# Designing a minibinder for an HPr domain

The target is the HPr domain of the multiphosphoryl transfer protein from Rhodobacter capsulatus.

Target sequence: AQGIDVVVTGAHGLHARPATTLVDLAKGFAAEIRIRNGAKVANGKSLISLLNLGAAQGAALRISAEGADATAALAAIAAAFEAGLEDEE

Starting binder sequence: ELIFSYKKGKITAFLFEFKGGYELALTLKDKKNKENEVIIPPDKLKKKPSKKIIKNAIEDAKEKYDLPDDIDIDDDFDFDDFDLD

Structure prediction before any mutation:
Amino acid sequence: AQGIDVVVTGAHGLHARPATTLVDLAKGFAAEIRIRNGAKVANGKSLISLLNLGAAQGAALRISAEGADATAALAAIAAAFEAGLEDEE
Amino acid sequence: ELIFSYKKGKITAFLFEFKGGYELALTLKDKKNKENEVIIPPDKLKKKPSKKIIKNAIEDAKEKYDLPDDIDIDDDFDFDDFDLD
Repeated sequence: AQGIDVVVTGAHGLHARPATTLVDLAKGFAAEIRIRNGAKVANGKSLISLLNLGAAQGAALRISAEGADATAALAAIAAAFEAGLEDEE
Repeated sequence: ELIFSYKKGKITAFLFEFKGGYELALTLKDKKNKENEVIIPPDKLKKKPSKKIIKNAIEDAKEKYDLPDDIDIDDDFDFDDFDLD
């Protein structure tokens, strides 16, 4: 499976707003998307799963994808993390 | 920051504490086991939500989604039972 490393930058971690942004993006791809925070692994298409990661600001996440569009999915997710995923206003 | 989680049956709830408010994220499974999200943002939730506020949010969601008629939080649900100040 292909994978990338990203960092959670928002002051409140991966809370419901940024997690929803990530889920909505991930649902646009056919690939299975998994997000690892240490020992915990989340389904990138499940809000419950993402929130349960408990990822705080600064958390380093490993995102992996399996499927025909895995490369495109990872590129989009990487760009979304670089853009901040979340509105910190 | 995440200060409370609840998971029972078709309901999962996460409560996040913000400066000046709380973010409540409810995930409700409909009759087809599809997850339906209800998020109350911090600017609309200035105090820790009561059981009644959560029950009302679930009832409102029944108008939007095909939820089971008996979906609800347990009578022993209580945010005040956690390590909160």

All structures and binding effects here are computed predictions, not laboratory measurements.

## Round 1: What does Glu35→Ser + Glu37→Trp do on the binder's fourth strand?

Result: The modelled interface deteriorates. Two acidic side chains give way to a small hydroxyl and a bulky ring. Neither this variant nor the starting design docks reliably, so contacts cannot explain the difference. The start remains the parent sequence, the best design so far.

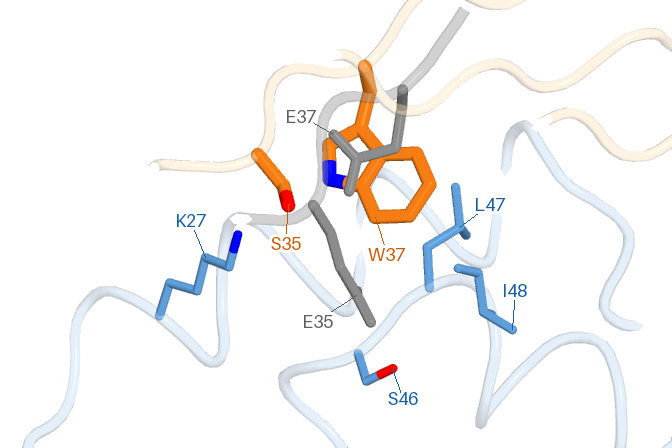
Glu35→Ser + Glu37→Trp, with old side chains in gray, new ones in orange, and target Lys27, Ser46, Leu47 and Ile48 in blue. Each close-up shows one of several predicted models, with close polar atoms joined by dashes; the discussion ignores those that don't recur across predictions.

## Round 2: How does Leu2→Phe + Glu23→Ser fare?

Result: The pair is predicted to impair binding and is dropped. It adds a ring to the binder's first strand and removes a charge from the third, and the binder's placement stays uncertain.

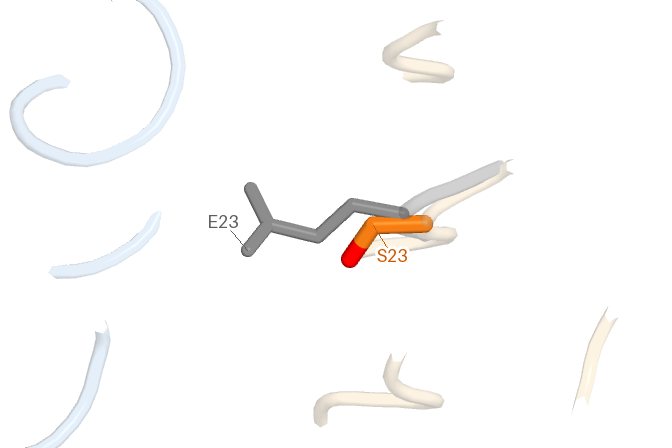
Glu23→Ser, with the old binder overlaid on the new pose and no target residue near enough to draw.

## Round 3: What happens with Phe14→Leu + Phe18→Tyr?

Result: The modelled interface deteriorates, so the parent sequence stands. The binder's second strand loses one aromatic ring and gains a hydroxyl on another. There is still no dependable pose from which to read a cause.

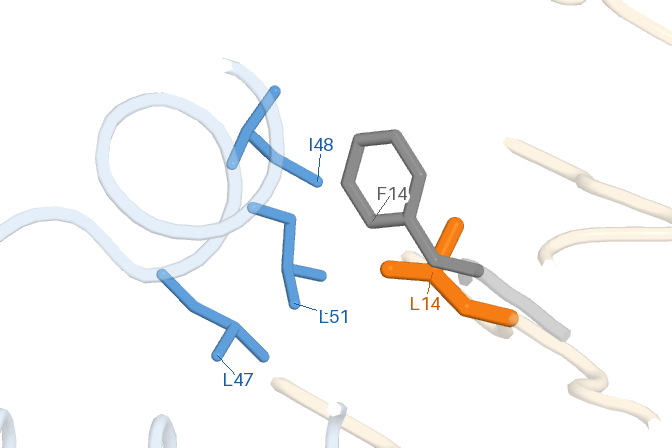
Phe14→Leu beside target Leu47, Ile48 and Leu51, with the old binder overlaid on the new pose.

## Round 4: What about Phe18→Met alone?

Result: The modelled interface improves slightly. The binder now takes a defined position, with Met18 resting against the target's loop residues His12 and His15. Flexible methionine may adapt to these histidines more easily than a rigid ring, at least in this sequence. Met18 joins the parent sequence.

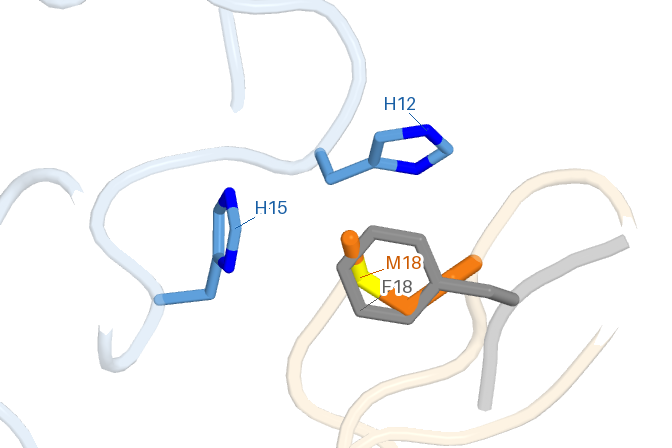
Phe18→Met beside target His12 and His15.

## Round 5: What follows from Glu1→Gln + Met18→Ser?

Result: These substitutions are predicted to impair binding and are discarded. In the parent sequence, binder Glu1 makes a backbone-to-backbone hydrogen bond with target His12, and Met18 meets both histidines. The variant has no reliable placement. Serine may be too short to replace methionine, though the two effects cannot be separated.

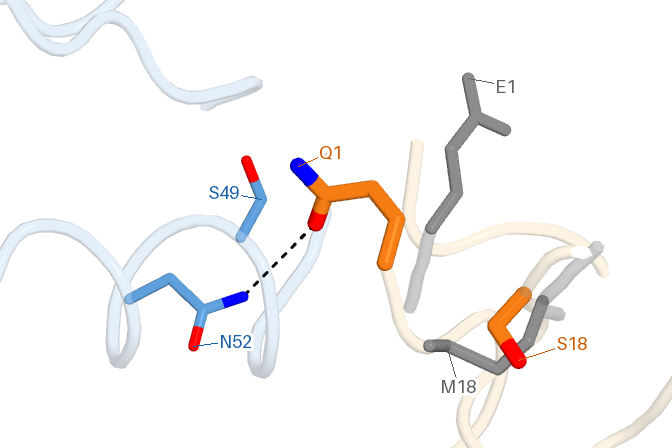
Glu1→Gln + Met18→Ser with target Ser49 and Asn52, the old binder superimposed on the new pose.

## Round 6: How does Glu1→Ser + Thr12→Ser compare?

Result: The modelled interface improves, and both substitutions carry forward. The local contacts do not show why: Ser1 loses the backbone hydrogen bond and only grazes target His12, while Ser12, on the second strand, lies against target Ile48 as threonine did.

The gains appear elsewhere. Binder Glu23 now hydrogen-bonds to the backbone of target Arg17, and binder Glu35 to target Ser46. Perhaps trimming a side chain lets the sheet settle differently.

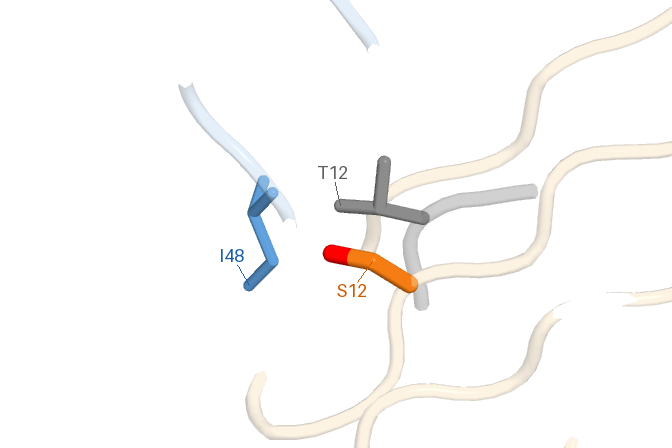
Thr12→Ser beside target Ile48.

## Round 7: What does reverting with Ser1→Glu + Met18→Phe do?

Result: Predicted binding is essentially unchanged, and the parent sequence stays. Position 1 still brushes target His12, and Phe18 meets the same histidines as methionine, although binder Glu23 loses its bond to the target's Arg17 backbone.

This variant is simply the starting design plus Thr12→Ser. That points to Ser12 as the useful change in round 6, and suggests methionine is optional once Ser12 is present.

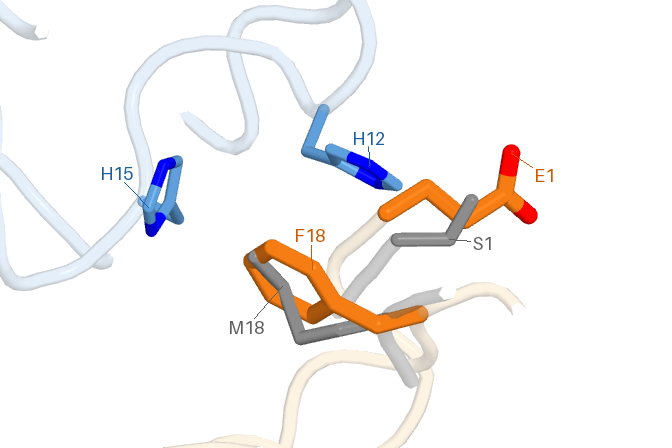
Ser1→Glu + Met18→Phe beside target His12 and His15.

## Round 8: What does Glu23→Leu + Ala25→Met do on the third strand?

Result: The modelled interface deteriorates sharply, and the pair is rejected. In the parent sequence, Glu23 sits against target His15 and Ala16, hydrogen-bonding to His15 and to the backbone of Ala16 and Arg17. A carboxylate suits the start of a helix like this one, where backbone NH groups need partners, and leucine's side chain cannot accept those bonds.

Binder Ala25 lightly contacts target Ala16 and Leu51, so methionine may also crowd that space. Either change could explain why the defined pose disappears.

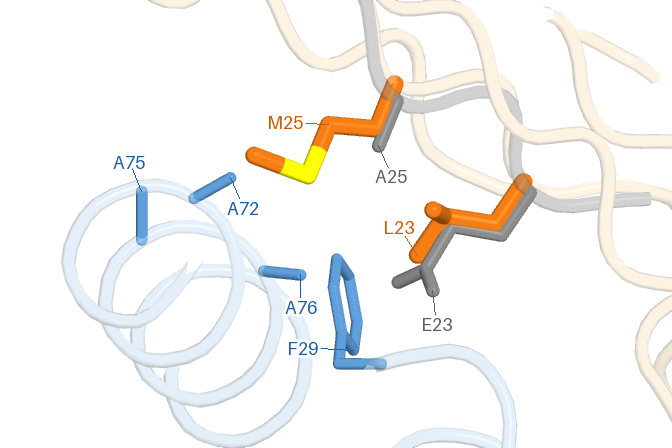
Glu23→Leu + Ala25→Met with target Phe29, Ala72, Ala75 and Ala76, the old binder superimposed on the new pose.

## Round 9: How does Thr27→Val + Leu28→Phe fare?

Result: This third-strand pair is predicted to improve binding greatly, and it enters the parent sequence. Thr27 contacted target Ile48, whereas Val27 reaches both Leu47 and Ile48. Valine has threonine's shape with a methyl in place of the hydroxyl, plausibly a better match for these greasy helix residues. Binder Glu35 also settles against target Ser46 and gains a hydrogen bond to the Leu47 backbone.

Position 28 makes no lasting target contact before or after. Valine is thus the likelier cause, but Phe28 could act through the binder's fold.

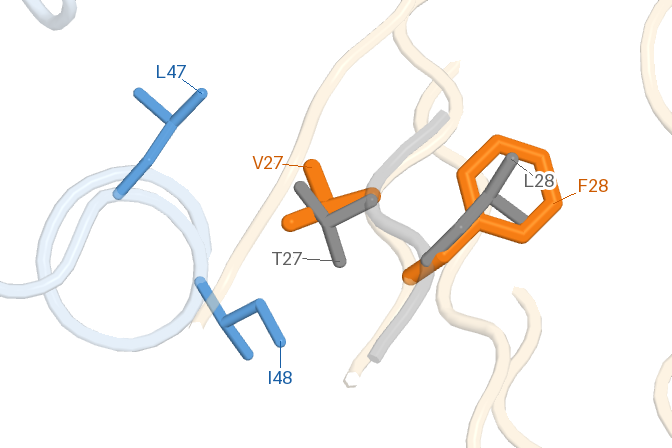
Thr27→Val + Leu28→Phe with target Leu47 and Ile48.

## Round 10: What happens with Glu37→Pro + Phe79→Thr?

Result: The modelled interface holds about level, and neither substitution is kept. Pro37 leans on target Leu47 as glutamate did, although binder Val27 loses its Leu47 contact. Position 79, in a binder loop, has no persistent target contact either way. The charge at 37 appears dispensable.

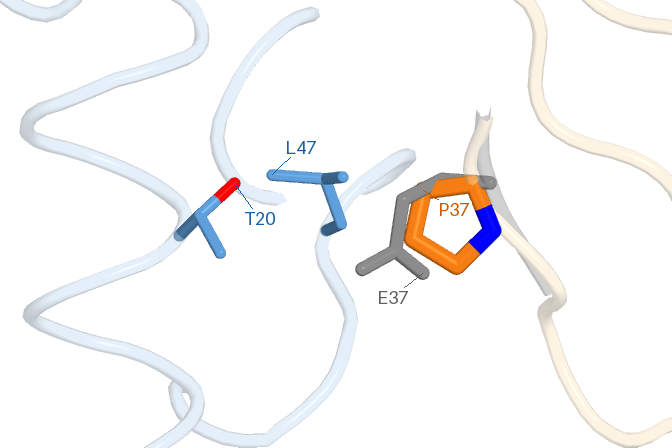
Glu37→Pro beside target Thr20 and Leu47.

## Round 11: What about Ala25→Tyr + Glu35→Ser?

Result: Predicted binding is severely impaired, so the parent sequence stands. The variant no longer docks convincingly. Binder Glu35 had touched target Ser46 and Ile48 and hydrogen-bonded to Ser46 and the Leu47 backbone, which serine is probably too short to reproduce. Tyrosine may also overfill alanine's space beside target Ala16 and Leu51.

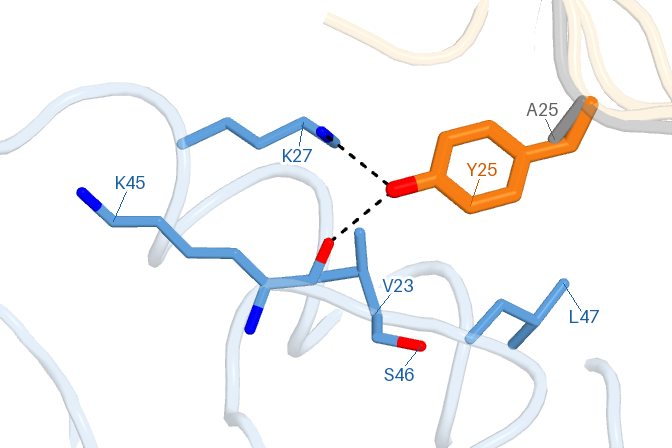
Ala25→Tyr with target Val23, Lys27, Lys45, Ser46 and Leu47, the old binder overlaid on the new pose.

## Round 12: How does Phe16→Leu + Met18→Ala compare?

Result: The modelled interface deteriorates markedly, and the pair is dropped. On the second strand, Phe16 had bridged target His15 and Leu51, while Met18 covered His12 and His15. Shrinking both leaves the pose uncertain, probably because too much packing surface is removed at once.

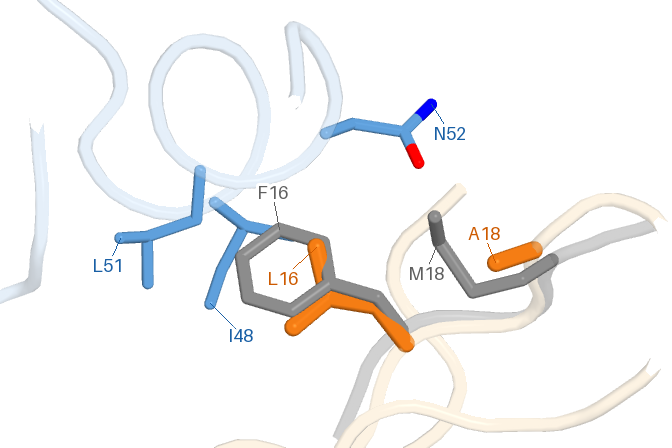
Phe16→Leu + Met18→Ala with target Ile48, Leu51 and Asn52, the old binder overlaid on the new pose.

## Round 13: What follows from Phe14→Arg + Lys19→Gly?

Result: The pair is predicted to impair binding heavily and is set aside. Binder Phe14 had nestled against target Ile48, Leu51 and Asn52, a largely nonpolar patch likely to disfavor charged arginine. Lys19 only skimmed target His12, but glycine could loosen its binder loop. No trustworthy pose remains to distinguish these explanations.

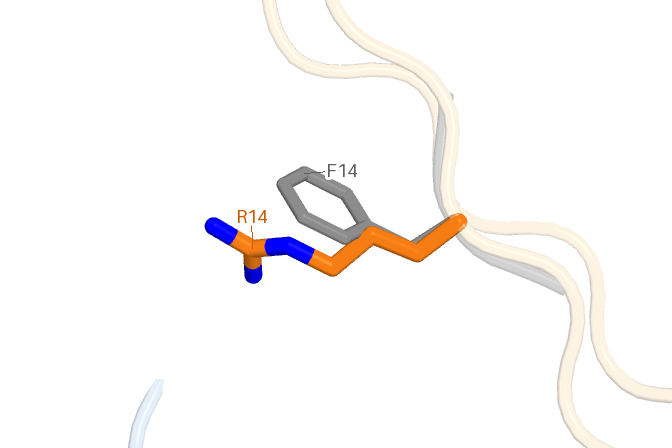
Phe14→Arg, with the old binder superimposed on the new pose and no target residue close enough to show.

## Round 14: What does Leu2→Ala + Ala25→Tyr do?

Result: The modelled interface deteriorates steeply, and the parent sequence is retained. Both binder residues had made only glancing contacts, Leu2 with target Leu51 and Ala25 with Ala16 and Leu51, yet reliable docking is lost. Every enlargement of position 25 fares badly, though always alongside another substitution. A light contact may mark a tight space with no room to grow.

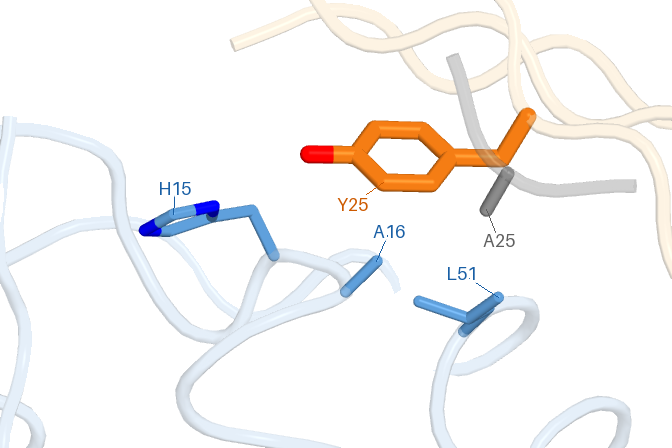
Ala25→Tyr beside target His15, Ala16 and Leu51.

## What this target wants from a binder

The best design comes from round 9 and carries Glu1→Ser + Thr12→Ser + Phe18→Met + Thr27→Val + Leu28→Phe. Its predicted binding is far better than the starting design's, with moderate confidence in the modelled interface.

Final binder sequence: SLIFSYKKGKISAFLFEMKGGYELALVFKDKKNKENEVIIPPDKLKKKPSKKIIKNAIEDAKEKYDLPDDIDIDDDFDFDDFDLD

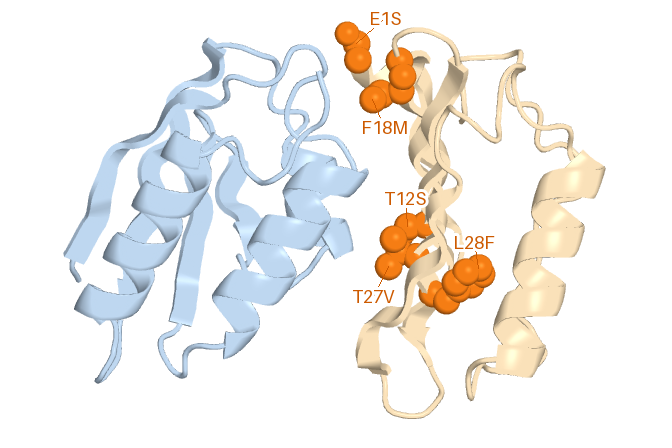
The final complex, with the target in pale blue, the binder in pale orange and side chains changed from the start as orange spheres.

The predictions favor a sheet that covers the target's Leu47, Ile48 and Leu51 with nonpolar side chains: aromatic Phe14 and Phe16 and compact Val27, with small Ser12 alongside. Binder Ile39 adds packing against target Ala16. Position 18 meets the target's histidines with either methionine or phenylalanine, and position 37 tolerates glutamate or proline.

Around this patch, the models favor two hydrogen-bond acceptors: binder Glu23 for target His15 and the Ala16 and Arg17 backbone, and binder Glu35 for target Ser46 and the Leu47 backbone.

Although the evidence comes from paired substitutions, the predictions argue against removing those glutamates, putting a charge at binder position 14, shrinking 16 and 18 together, or replacing Ala25 with anything bulky.